Designing a minibinder against a Cronobacter sakazakii pentapeptide repeat protein

The target, a pentapeptide repeat-containing protein: MYGSDLYGANLRGANLSGADLRGADLSVADLSGADLCGADLRGADLRGADLRGADLRGADLCGADLRGADLSGADLSGADLSGANLCGADLRGADLCGANLRGADLRGADLSGANLRGADLSDANLRGADLSDANLRGADLRGADLYGANLYGSDLRGANLPD

The starting binder, 74 residues long: DKVLSVNIAPADGGNVYMFVNFKEPLSEEEAKKEMEKELKKYGASMSDVKSLKLTPKGLMMIAEVPADKVKDPQ

Here is the predicted structure of the unmutated complex.
């Protein structure tokens, strides 16, 4: 599957657990409800993809392009999103517990109500992101840029703050 | 007025964080003046602050304040 062209593909509910999707073009694909647990998505193009309710537990999304993707309600616990581009992504209610978001671009992302407990957001760009009602307990925000972010109702107990 | 926005979120130990965003980069002294003005709006003062940080670019100041010292603005 490395470098596969899956542009606009209908993969709704597909079993892609452990799949090698490195560098795949999954832009505007329907991956809603898909099982991507442990999938290798490094460098994949997921722009505008529908990932609502997808299982991405432990997936490797390092350097993936997720601009404008719909990840609302997705399970991303333990996923590696380091360096990923999530600018403008919809992550409402997503589970990002323990996820690696180090250096990720989250400008304007909607993280309202997301579970970010214990997430590594160090050096992440969160300018203008919506973090309202997010659970940020124990999250690492050192070096993160929160300028203009909405933090109303979020929970920052135990978090490491930007320095 | 140099303040762009204010956000308040729960912190450890019965405290809250107050995040004050500035319209332009401020020195530590300027940022403290703006933070003091904001704290007053919520019924608090600089003497209530448990920790205070200015981000490296000077665009945001973060104050940790006991939750019982922070009231809705009048």

The site is the target's C-terminal run of loops, from Leu146 to Asp163, so residues numbered in that range are the target's, and all substitutions are in the binder. Every structure and binding outcome here is computed, not measured. Each mutant is compared with its parent, the best design up to that point.

1. Asparagine 21 goes to glutamine in strand 2, and lysine 53 to tyrosine in strand 3. The starting design has no reliable pose, so neither old residue has assignable contacts. Predicted affinity stays about level. The mutant also fails to settle on the target, and the parent stays.

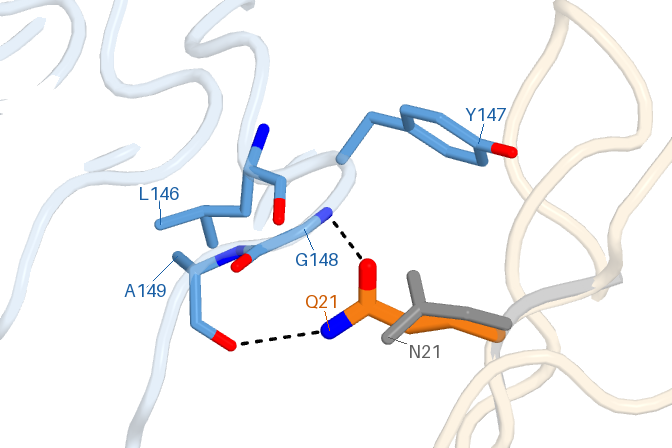
Asparagine 21 to glutamine near target Leu146 to Ala149, with the old side chain gray, the new one orange and the target blue. Here and below, any dashes link polar atoms that lie close in one sampled model; the text follows the consensus of the predictions, so the two can differ.

2. Aspartate 12 goes to glutamate in strand 1, and asparagine 21 to lysine, again without known contacts. The modelled complex is destabilized. There is still no dependable pose to explain why.

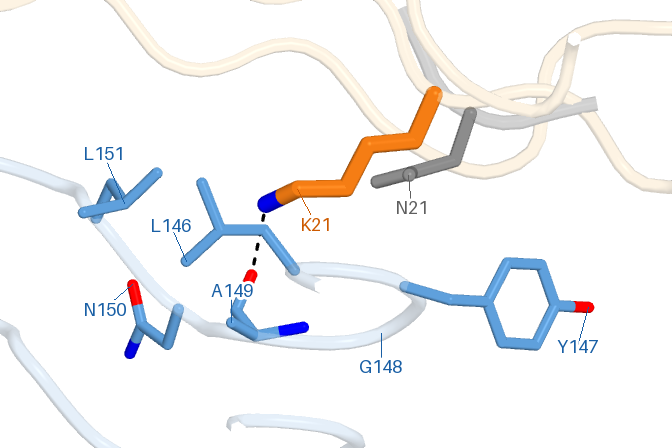
Asparagine 21 to lysine, with target Leu146 to Leu151.

3. Proline 10 goes to phenylalanine in strand 1, and lysine 53 to arginine; neither has a defined partner yet. The mutant shows a large gain in predicted affinity and becomes the parent. Phe10 lies against Gly153 and Asp155 and makes main-chain hydrogen bonds with Ser154 and Leu156, while Arg53 rests on Leu161. Proline has no amide hydrogen to donate, so replacing it plausibly lets strand 1 pair with the target, though Arg53 may share the credit.

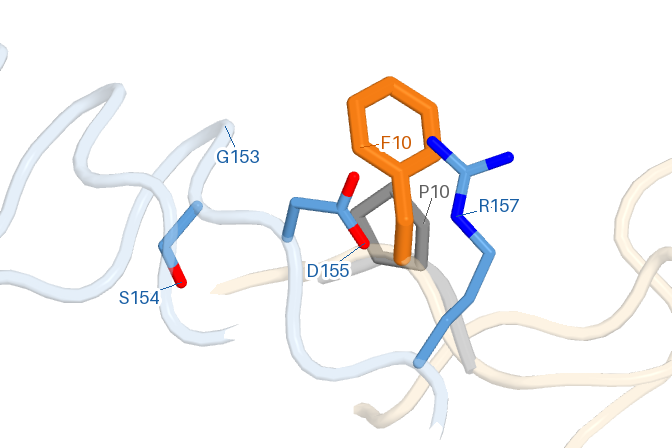
Proline 10 to phenylalanine, with target Gly153, Ser154, Asp155 and Arg157.

4. Asparagine 21, which now touches Tyr147 and hydrogen-bonds to the Gly148 backbone, goes to phenylalanine. The outcome is a gain in predicted binding, and Phe21 is carried forward. The ring lies against Leu146 and Tyr147. Covering this nonpolar patch apparently outweighs losing that hydrogen bond, another from Asn7 to Ala149, and Met60's contact with Leu146.

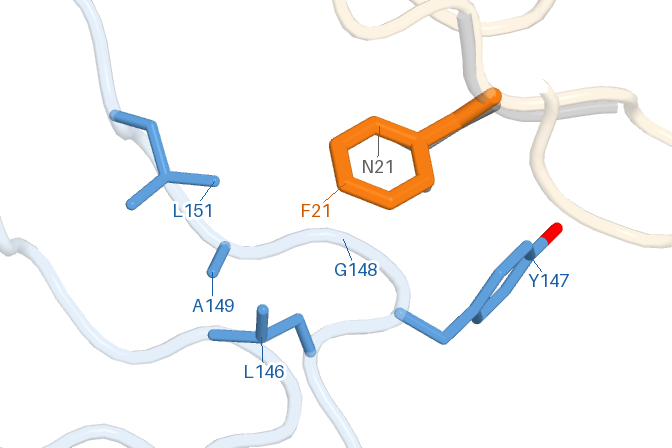
Asparagine 21 to phenylalanine, with target Leu146, Tyr147 and Leu151.

5. Asparagine 7 goes to tyrosine, alanine 9 to leucine and arginine 53 to valine. In the parent, Asn7 touches Asn150 and bonds to the backbone of Leu151 and Tyr152, Ala9 meets Leu156, and Arg53 touches Leu161 and bonds to the Pro162 backbone. The mutant is predicted to engage the target far worse, and no longer docks convincingly. Extra bulk on strand 1 and the removal of hydrogen-bonding groups are both plausible causes.

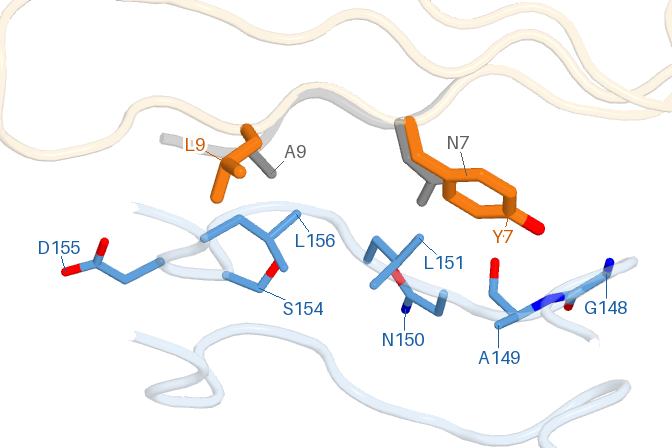
Asparagine 7 to tyrosine and alanine 9 to leucine, laid onto the parent's pose beside target Asn150, Leu151 and Leu156.

6. Aspartate 12, which touches Arg157 and bonds to the Gly158 backbone, goes to glutamate, and phenylalanine 21, on Leu146 and Tyr147, goes to isoleucine. Predicted affinity falls sharply. Glu12 keeps the old contacts, but Ile21 misses Leu146, and the neighbouring Phe22 loses its backbone hydrogen bond to Tyr147. The shorter, branched isoleucine is the likelier culprit, although the glutamate is not cleared.

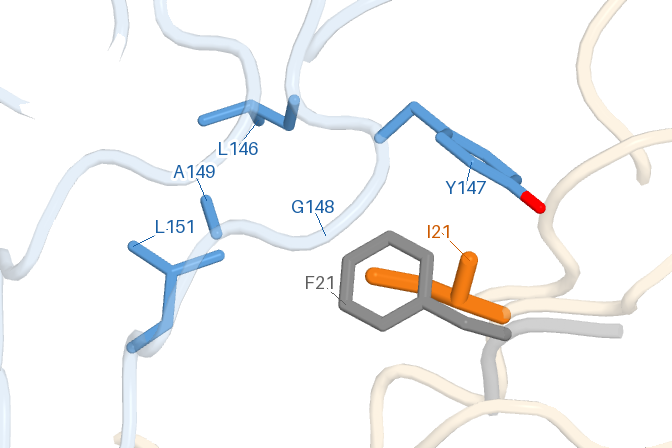
Phenylalanine 21 to isoleucine, with target Leu146, Tyr147 and Leu151.

7. Phenylalanine 21, against Leu146 and Tyr147, goes to tryptophan. In the model, the complex is less stable. Trp21 keeps both contacts and adds a hydrogen bond to the Ala149 backbone, so the contacts do not explain the loss. Perhaps the larger ring fits less comfortably.

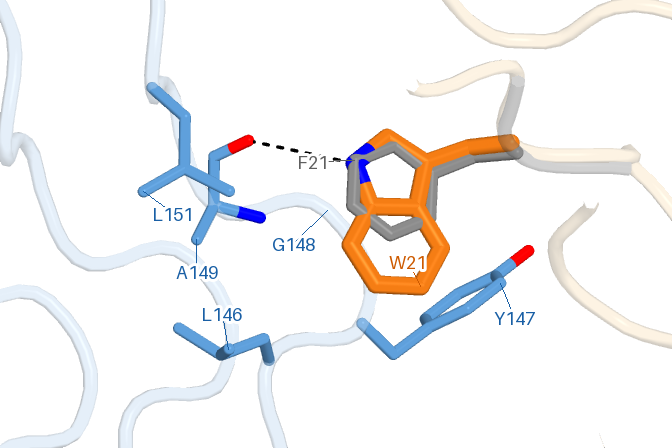
Phenylalanine 21 to tryptophan, with target Leu146, Tyr147 and Ala149.

8. Aspartate 72, a loop residue without lasting target contact, goes to glutamate. Computed affinity is essentially unchanged, and the parent keeps Asp72. The longer side chain does hydrogen-bond to Tyr152, but such a bond may gain little over bonding to water.

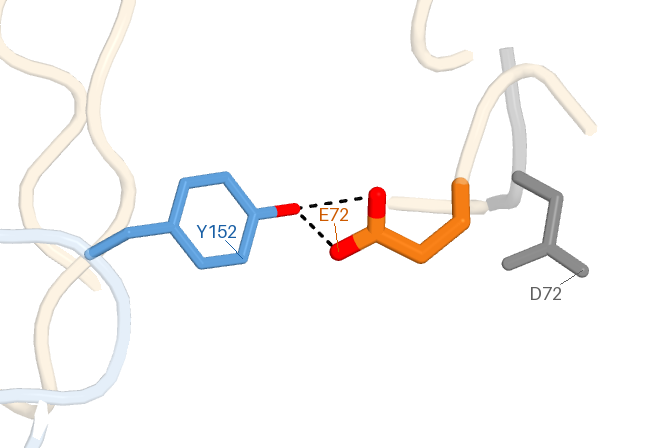
Aspartate 72 to glutamate, with target Tyr152.

9. Phenylalanine 19 goes to tryptophan, threonine 55 to serine and aspartate 72 to glutamate. Phe19, in strand 2, sits on Leu151 and Leu156, Thr55 grazes Asp163, and Asp72 has no regular partner. Predicted binding improves, and all three pass into the new parent. Trp19 keeps both leucines and also reaches Leu146, Leu161 and Pro162. Ser55 still only grazes Asp163, and Glu72 bonds to and leans on Tyr152. Nearby, Phe21 gains Leu151 and Arg53 gains Asp163, while a few other contacts lapse. Since Glu72 alone made little difference, the broad indole spanning this hydrophobic cluster is the likeliest source of the gain, though it is not tested alone.

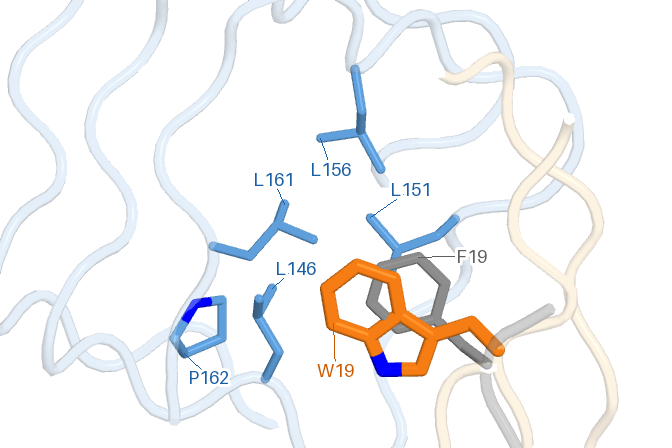
Phenylalanine 19 to tryptophan, with target Leu146, Leu151, Leu156, Leu161 and Pro162.

10. Isoleucine 8 goes to serine, tyrosine 17 to leucine and arginine 53 to valine. Ile8 rests on Tyr152 and pairs with the Gly153 backbone, Tyr17 covers Leu156 and Leu161, and Arg53 holds Pro162 and Asp163. The modelled engagement is much poorer than the parent's. Ser8 keeps the backbone bond but loses Tyr152, Leu17 retains both leucines, and Val53 loses hold of the target. The shortened side chains at 8 and 53 are the natural suspects.

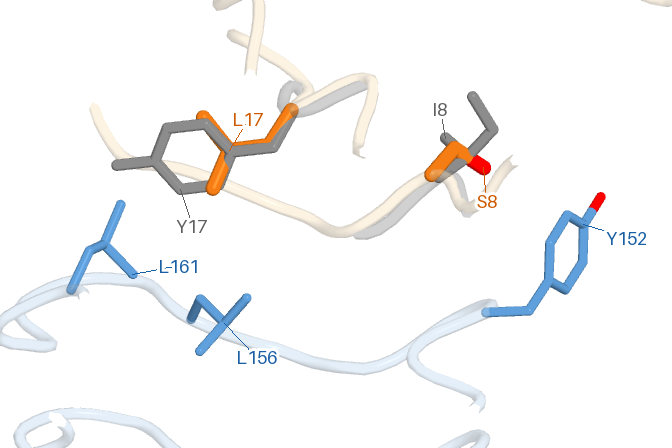
Isoleucine 8 to serine and tyrosine 17 to leucine, with target Tyr152, Leu156 and Leu161.

11. Alanine 9, against Leu156, goes to proline. The prediction is a loss of affinity. Pro9 keeps Leu156 and adds Ser154, while Phe21 slips off Leu151. Proline's constrained backbone probably distorts the strand that pairs with the target.

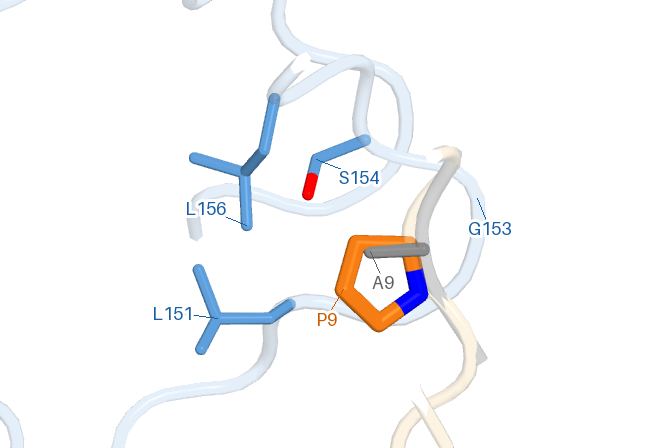
Alanine 9 to proline, with target Ser154 and Leu156.

12. Leucine 4 goes to lysine, phenylalanine 21 to tyrosine and glutamate 72 to arginine. Leu4 touches Tyr147, Phe21 covers Leu146, Tyr147 and Leu151, and Glu72 holds Tyr152. The modelled complex is strongly destabilized. Lys4 still meets Tyr147, but Arg72 lets go of Tyr152. Tyr21 bonds to the backbone of Leu146 and Ala149 and trades Leu151 for Gly148. Added polarity around the nonpolar patch may be costly, but the three effects cannot be separated.

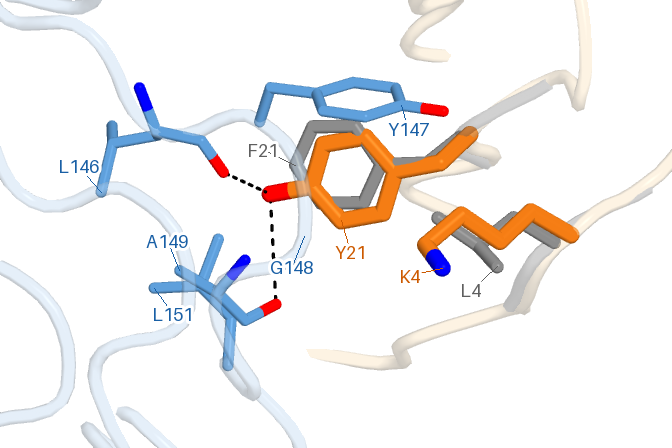
Phenylalanine 21 to tyrosine and leucine 4 to lysine, with target Leu146 to Ala149 and Leu151.

13. Alanine 11 goes to leucine, phenylalanine 21 to tyrosine and proline 56 to leucine. Ala11 brushes Arg157, Phe21 covers its nonpolar patch, and Pro56, in a loop, rests on Asp163. Computed affinity drops steeply, and no trustworthy pose remains. Tyr21 is common to this mutant and the previous one, which casts suspicion on it without isolating it.

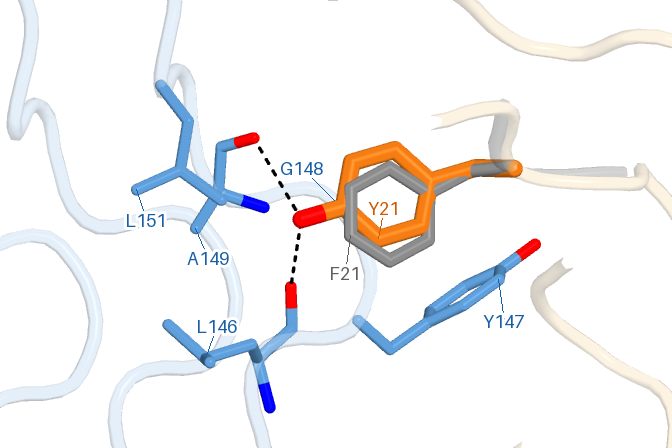
Phenylalanine 21 to tyrosine, with target Leu146, Tyr147 and Leu151.

14. Alanine 11, just brushing Arg157, goes to arginine, and leucine 59, a loop residue on Tyr147, goes to valine. The result is a large loss of predicted binding. Arg11 only skims Arg157 and Gly158, Val59 keeps Tyr147, and Arg53 leaves Asp163. These small shifts hardly account for the loss, though repulsion between Arg11 and Arg157 could contribute.

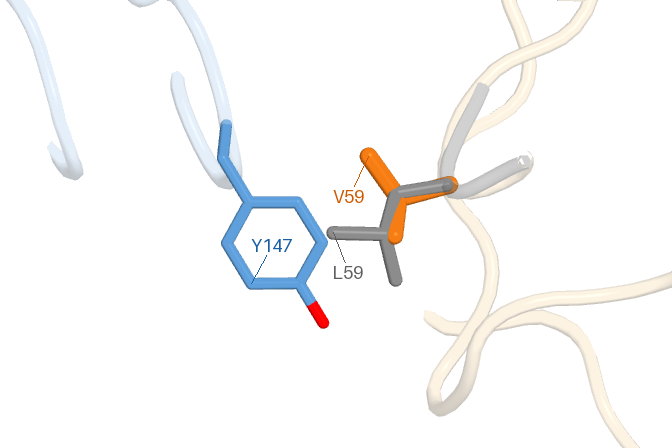
Leucine 59 to valine, with target Tyr147.

15. Isoleucine 8 goes to alanine, aspartate 12 to histidine and tyrosine 17 to asparagine. The old side chains meet Tyr152, Arg157 and Gly158, and Leu156 and Leu161, respectively. The target is predicted to be held far less well. Ala8 keeps only its backbone bond to Gly153, His12 loses the Gly158 bond and hardly reaches Arg157, and Asn17 merely grazes Leu161. Losing nonpolar cover and an acid beside Arg157 probably adds up.

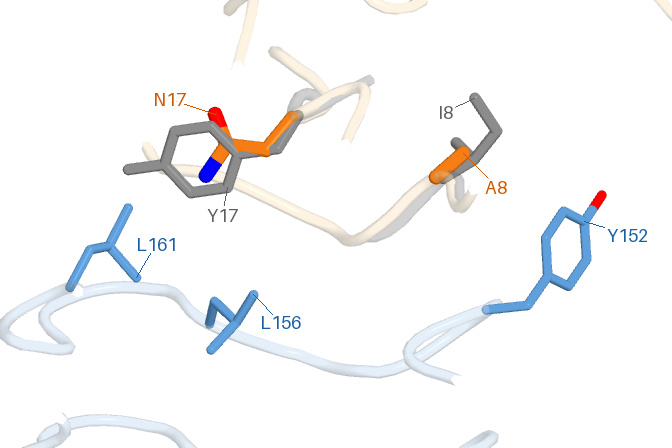
Isoleucine 8 to alanine and tyrosine 17 to asparagine, with target Tyr152, Leu156 and Leu161.

16. Tyrosine 17, on Leu156 and Leu161, goes to arginine. Predicted affinity is much lower. Arg17 keeps Leu161 but exchanges packing on Leu156 for a bond to its backbone, and Arg53 leaves Asp163. A charged, flexible side chain seems a poor replacement for a ring over two leucines.

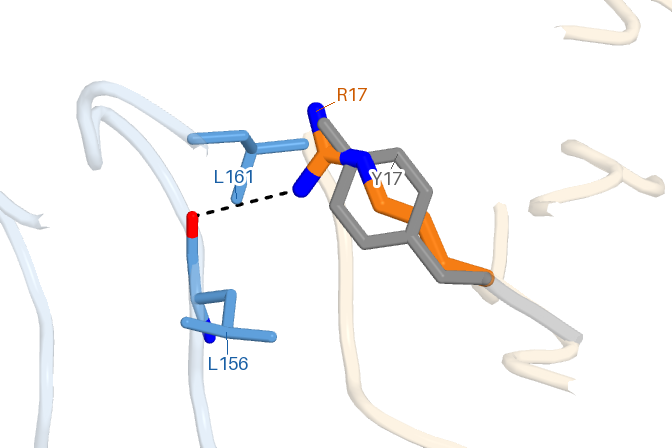
Tyrosine 17 to arginine, with target Leu156 and Leu161.

The best design is mutant 9, which carries Phe10, Trp19, Phe21, Arg53, Ser55 and Glu72. It has a confidently modelled interface and is predicted to bind far better than the start.

Its sequence: DKVLSVNIAFADGGNVYMWVFFKEPLSEEEAKKEMEKELKKYGASMSDVKSLRLSPKGLMMIAEVPADKVKEPQ

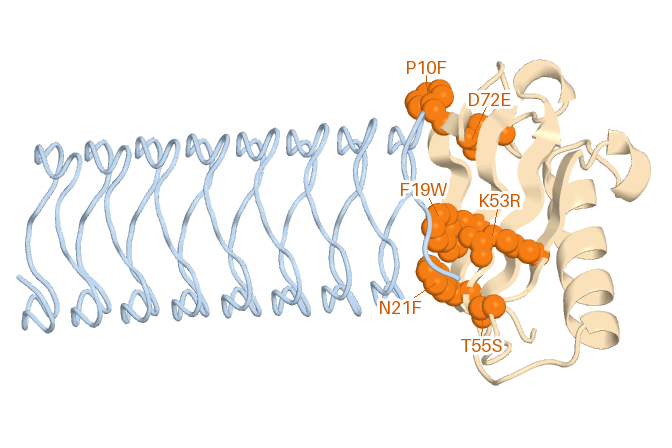
The final complex, with the target pale blue, the binder pale orange and the side chains that differ from the start as orange spheres.

The predictions favor a binder that pairs a strand with the target's backbone and covers the adjoining leucines with aromatic rings. On strand 1, Asn7, Ile8, Phe10 and Asp12 supply hydrogen bonds along target Leu151 to Gly158. The preferred pattern keeps a sizeable hydrophobe at 8 against Tyr152, alanines at 9 and 11, an acid at 12 beside Arg157, and no proline at 9 or 10.

On strand 2, the models favor tyrosine at 17 over Leu156 and Leu161, tryptophan at 19 across the hydrophobic cluster, and phenylalanine at 21 on Leu146, Tyr147 and Leu151. At the edges, Leu4 and Leu59 flank Tyr147, and a long arginine at 53 reaches Pro162 and Asp163, though these preferences come only from combined substitutions. The predictions argue against a charge at 17, a larger ring at 21, and giving up nonpolar packing on the target's leucines for an extra hydrogen bond.